Mutational analysis of a minibinder against flagellar assembly protein H

The target is flagellar assembly protein H from Cyanobacteriota, or possibly one domain of it.

Target sequence: MLGLSELKQTKVYQEAKQEGLTEGRQEGLEEGELKAKLTAIPRMLQFGLSLEQIAQLQDLPVDVVQHTSHLFHKQNVAAFVELLHHQRSLFSPQDLAELAFLIQPLPDKIEDLSCAIAQWCKQEGHAAQLMAWRQIRSGLLSAMVEKLLGRNSDTQETPSVSVNKAMVQNAIESGESFE

Its binding site is largely helical, running from Glu33 to Asp59 and joined by Lys122 and Arg134. The binder is a 66-residue miniprotein that meets this surface with two helices and neighboring loops.

Starting binder: SRPYTFDEMAEILASAFEKNGDPEYIDAVRYVISNILRKAREAGKNTDRIEEIRRRIEATIDRLLQ

All structures and binding effects described here are computational predictions, with no experimental measurement behind them. Each variant is compared with its parent, the best design up to that point.

1. Y4F+M9L alters binder Tyr4, a loop residue whose backbone hydrogen-bonds to target Gln56, and Met9, which lies against target Gln53 and Leu57 from helix 1. Once the pair is introduced, the design becomes a weaker binder in the prediction. Phe4 keeps the backbone bond, while Leu9 touches Gln56 and Leu57. This variant cannot separate the effects of the mutations.

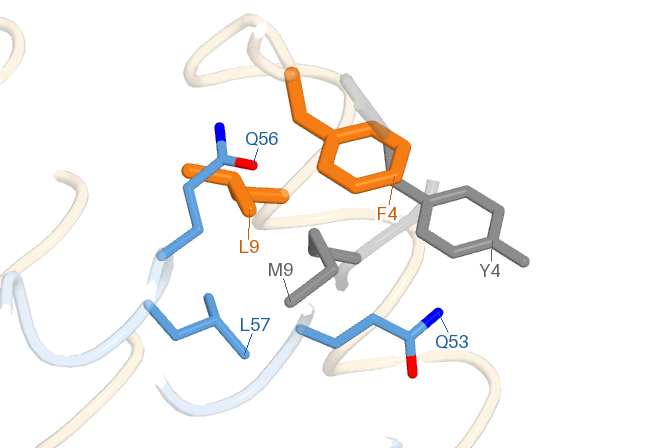
Y4F+M9L beside target Gln53, Gln56 and Leu57, with old side chains in gray, new ones in orange and target residues in blue. Here and below, any dashes link polar atoms that lie close in one sampled model; the text counts only contacts that most of the models share.

2. A28F enlarges a helix 2 alanine that rests on target Arg43. As for this mutation, the binder is predicted to end up binding worse. Phe28 additionally reaches target Met44 and Phe47, but the salt bridges from binder Asp22 to Arg134 and binder Glu24 to Arg43 disappear. The bulky ring may displace these nearby charge pairs.

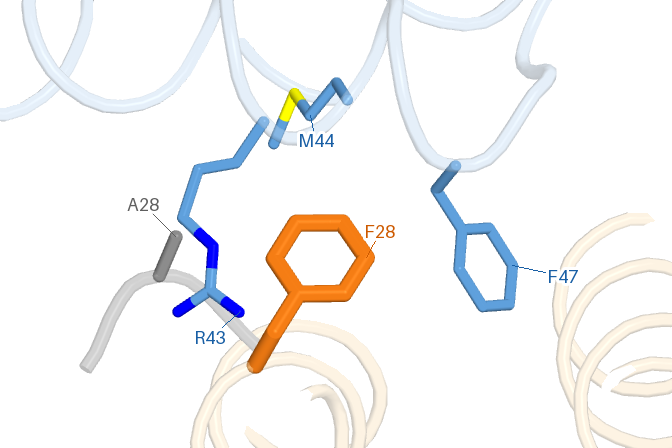
A28F with target Arg43, Met44 and Phe47.

3. Y4A+V32N removes the ring of binder Tyr4, whose backbone bonds to target Gln56, and replaces Val32, which contacts target Met44 and Leu57 from helix 2. Under these mutations, the predicted affinity moves downward. Ala4 loses the bond and only grazes Gln53, while Asn32 retains Met44 alone. Either the lost loop contact or a polar amide on a hydrophobic surface could be responsible.

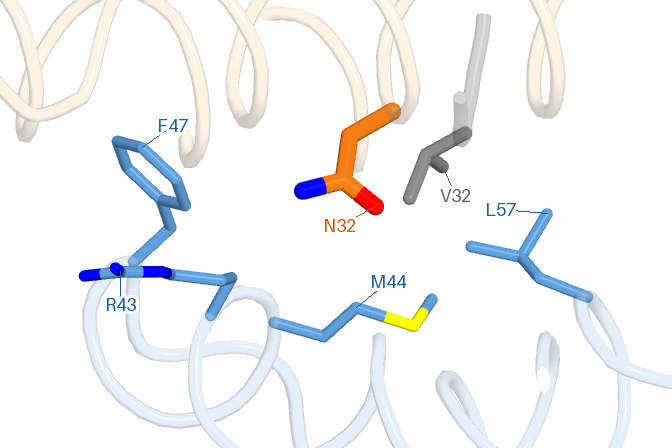
V32N with target Arg43, Met44, Phe47 and Leu57.

4. F17W changes a helix 1 residue that only brushes target Phe47. Once it is introduced, the modelled binder becomes weaker. Trp17 makes fuller contact with Phe47, but binder Glu24 leaves Arg43 and binder Val32 leaves Leu57. The larger ring perhaps improves local packing at the expense of the fit of helix 2.

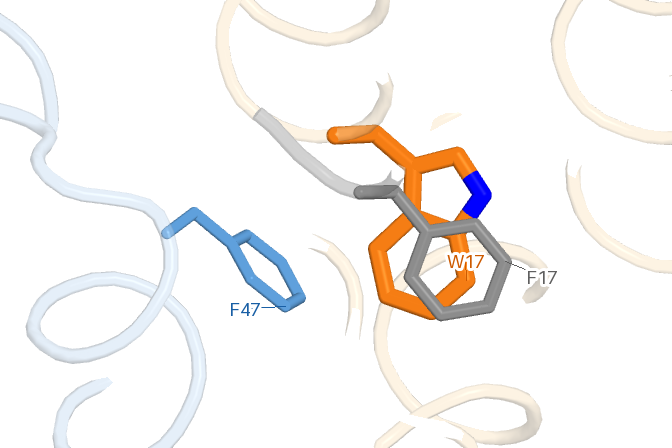
F17W beside target Phe47.

5. Y4F, now alone, removes the hydroxyl from the binder tyrosine whose backbone bonds to target Gln56. As for this single change, the design is expected to bind worse. Phe4 keeps the bond and rests on target Gln53, while the binder's Glu24 and Val32 lose target Arg43 and Leu57, respectively. The hydroxyl seems to matter, although the contacts do not show why.

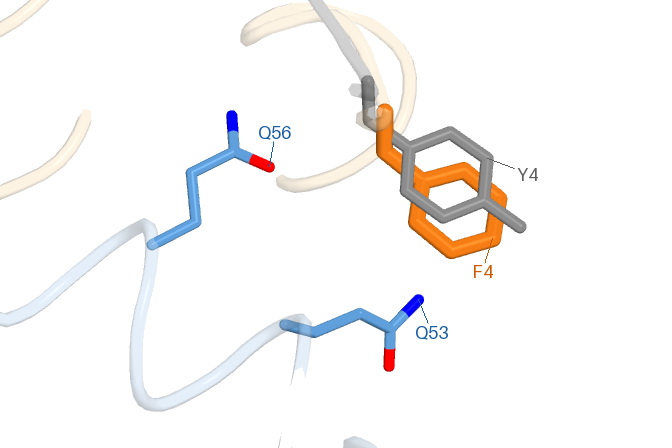
Y4F with target Gln53 and Gln56.

6. P3S replaces a binder loop proline that scarcely meets target Gln56. Under this mutation, the computed affinity falls. Ser3 hydrogen-bonds to Gln56 and other contacts form elsewhere, but binder Tyr31 loses target Ala36 and binder Val32 loses Leu57. An exposed hydrogen bond competes with water and may not repay the loss of proline's rigidity.

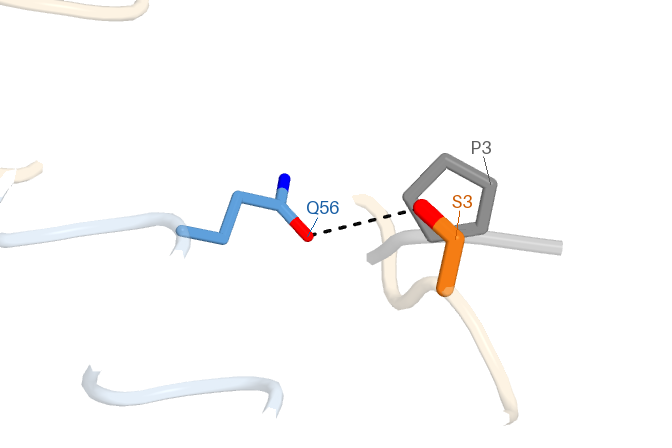
P3S beside target Gln56.

7. Y4R+A28M changes binder Tyr4, bonded through its backbone to target Gln56, and Ala28, which sits on target Arg43. Once both are introduced, the design becomes a far weaker binder in the model. Arg4 preserves the backbone bond, and Met28 trades Arg43 for Met44 and Phe47. As with A28F, binder Asp22 loses its salt bridge to Arg134, which suggests that bulk at position 28 is disruptive, although Arg4 may share the cost.

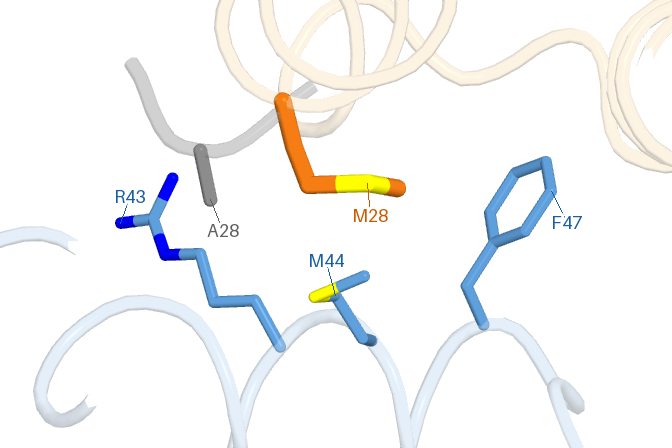
A28M with target Arg43, Met44 and Phe47.

8. I12Y alters a helix 1 residue in marginal contact with target Leu49 and Gln53. As for this substitution, the binder is predicted to bind far worse. No reliable bound arrangement emerges, so new contacts cannot be assigned. Light contact need not imply spare room, and tyrosine may simply be too large.

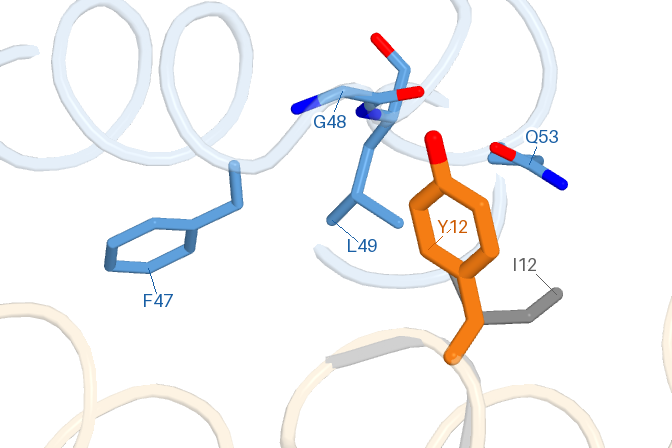
I12Y laid onto the parent's pose, with target Phe47, Gly48, Leu49 and Gln53.

9. A16D introduces a charge where helix 1 lies against target Phe47. Under this mutation, the predicted affinity drops sharply. The complex can no longer be modelled with confidence, plausibly because a carboxylate pressed against an aromatic ring sheds water without gaining a charged partner.

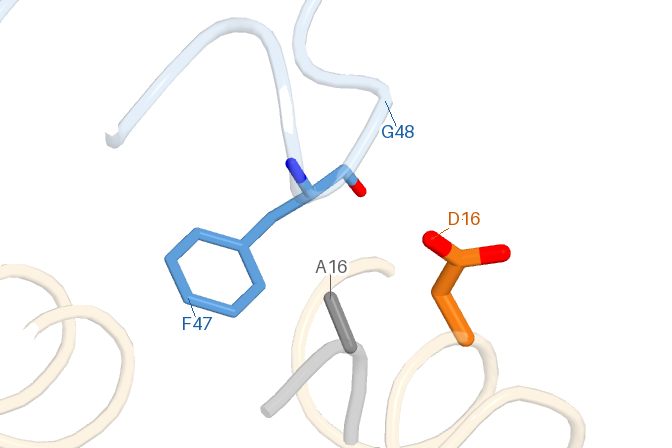
A16D with target Phe47 and Gly48.

10. L13F changes another helix 1 residue that contacts target Phe47. Once it is introduced, the binder is expected to be much weaker. The docking is again uncertain. Both side chains are hydrophobic, so the likely difficulty is shape, with a rigid ring failing to fit where leucine does.

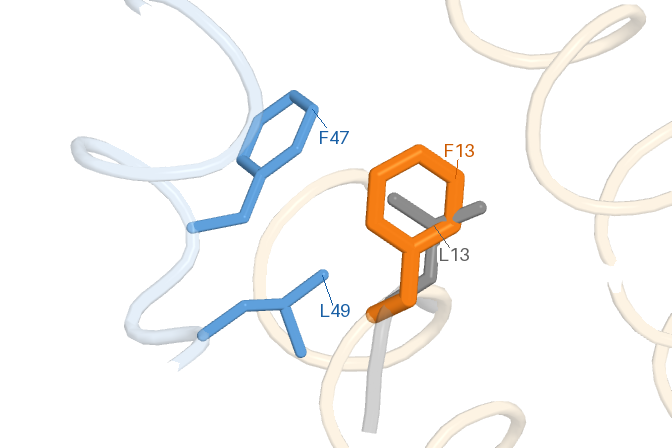
L13F with target Phe47 and Leu49.

11. A16G+D22E trims binder Ala16, which touches target Phe47, and lengthens Asp22, the loop residue salt-bridged to target Arg134. As for this pair, the design is predicted to end up binding better, and it becomes the parent. Gly16 hardly touches Phe47, and Glu22 keeps the bridge. Binder Phe17 now settles on Phe47 and Ile12 on target Gly48, although binder Glu24 loses Arg43. Glycine may let helix 1 approach more closely, or glutamate may reach Arg134 more easily; neither mutation is tested alone.

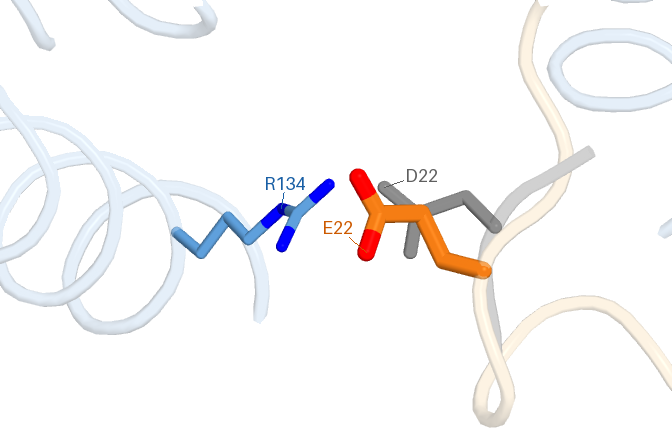
D22E with target Arg134.

12. M9K places a positive charge at the helix 1 position that originally contacts target Gln53 and Leu57. Under this mutation, the predicted affinity moves upward, and the variant becomes the parent. Lys9 still touches Leu57, but also hydrogen-bonds to the backbone of target Gln56 and forms a salt bridge with target Asp59. The binder shifts, bringing its Arg2 and Tyr4 against Gln56 and its Ile12 against Gln53. Lysine probably suits this spot because its hydrocarbon stem covers the leucine while its amine reaches polar partners.

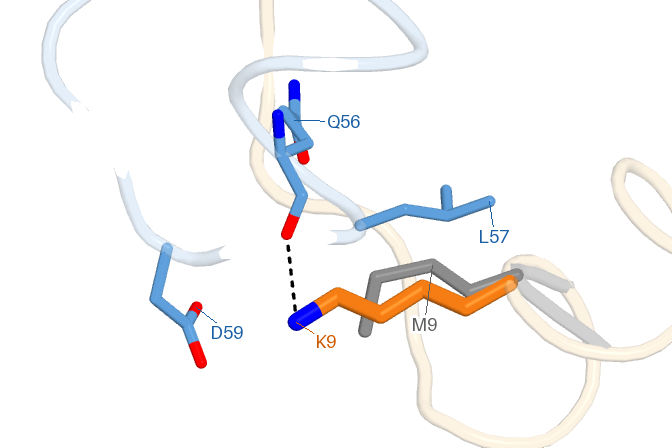
M9K with target Gln56, Leu57 and Asp59, the old binder laid onto the new pose.

13. K9I+K39N replaces binder Lys9, which engages target Gln56, Leu57 and Asp59, and Lys39 of helix 2, which also pairs with Asp59 but lies near the like charge of target Lys37. Once these are introduced, the modelled binder becomes far weaker. Ile9 contacts only Gln53, Asn39 just skims Leu57, and the binder shifts again. Losing the charge pairing with Asp59 probably outweighs any relief of repulsion, though the share of each mutation is unknown.

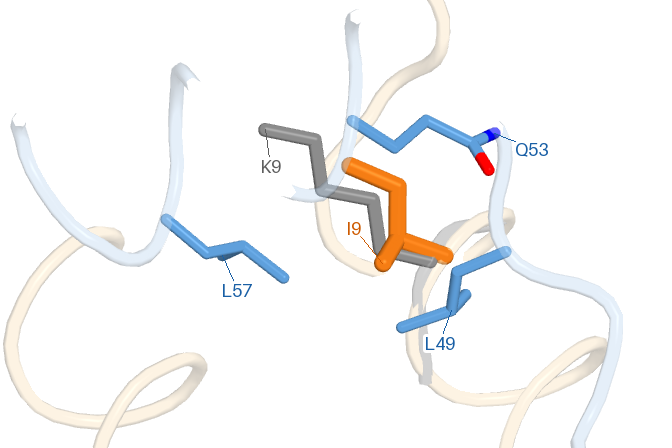
K9I with target Leu49, Gln53 and Leu57, the old binder laid onto the new pose.

14. L13V+E24D shortens binder Leu13, which lies against target Phe47 and Leu57, and Glu24 of helix 2, which in this parent bridges target Arg43 and Arg134. As for this combination, the computed binding is far worse. No dependable pose is found. Valine may underfill the hydrophobic contact, aspartate may fall short of the arginines, or both.

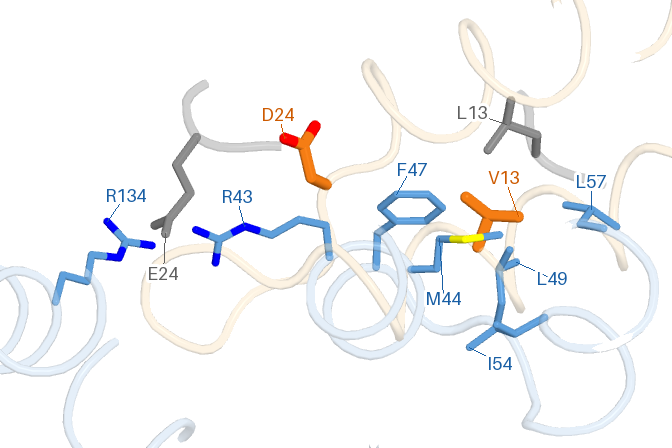
L13V+E24D laid onto the parent's pose, with target Arg43, Met44, Phe47, Leu49, Ile54, Leu57 and Arg134.

15. Y4T+Y31D replaces binder Tyr4, now spread over target Gln53, Gln56 and Leu57, and Tyr31, which covers target Ala36 and Lys37 from helix 2. Under these mutations, the predicted affinity falls steeply. Thr4 touches only Gln56, and Asp31 makes no stable contact. Binder Arg2 and Lys9 also lose their hydrogen bonds to Gln56, and Leu13 leaves Phe47. Together, the rings probably supply surface that smaller polar residues cannot replace.

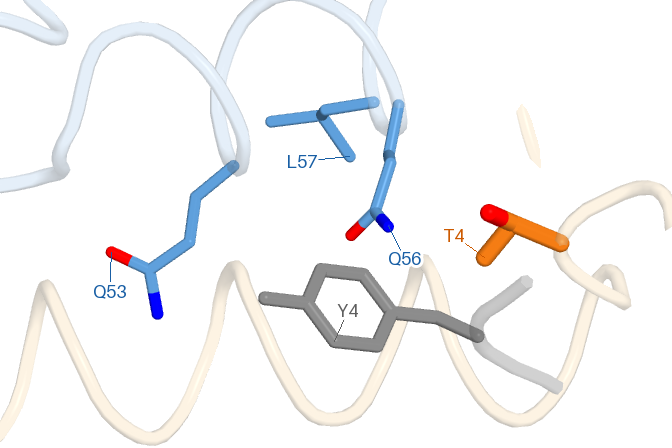
Y4T with target Gln53, Gln56 and Leu57.

The best design is variant 12, which carries M9K+A16G+D22E. It is predicted to bind far better than the starting design, with a confidently modelled interface.

Final binder: SRPYTFDEKAEILASGFEKNGEPEYIDAVRYVISNILRKAREAGKNTDRIEEIRRRIEATIDRLLQ

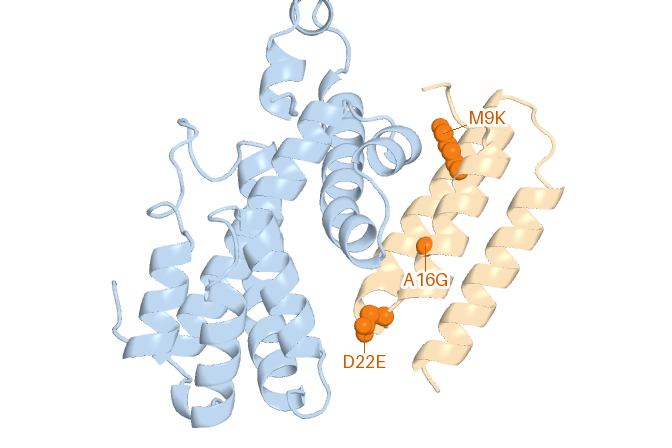
The final complex, with the target in pale blue, the binder in pale orange and side chains that differ from the start as orange spheres.

The predictions favor a closely fitted hydrophobic center on target Met44, Phe47, Leu49 and Leu57, supplied by binder Ile12, Leu13, Phe17, Tyr25, Val29 and Val32, with small residues at positions 16 and 28. Complementary charges flank it: binder Glu22 and Glu24 face the target's Arg134 and Arg43, while Lys9 and Lys39 face target Asp59. Lys9 is the only predicted gain isolated to a single mutation. The models also favor keeping binder Pro3 and Tyr4 near target Gln56 and, less certainly, Tyr31 over target Ala36 and Lys37. They disfavor larger side chains at binder positions 12, 13, 17 and 28, a negative charge against Phe47, and shortening Leu13 and Glu24 together. A new local contact is not enough by itself, since several variants gain one and are still predicted to bind worse.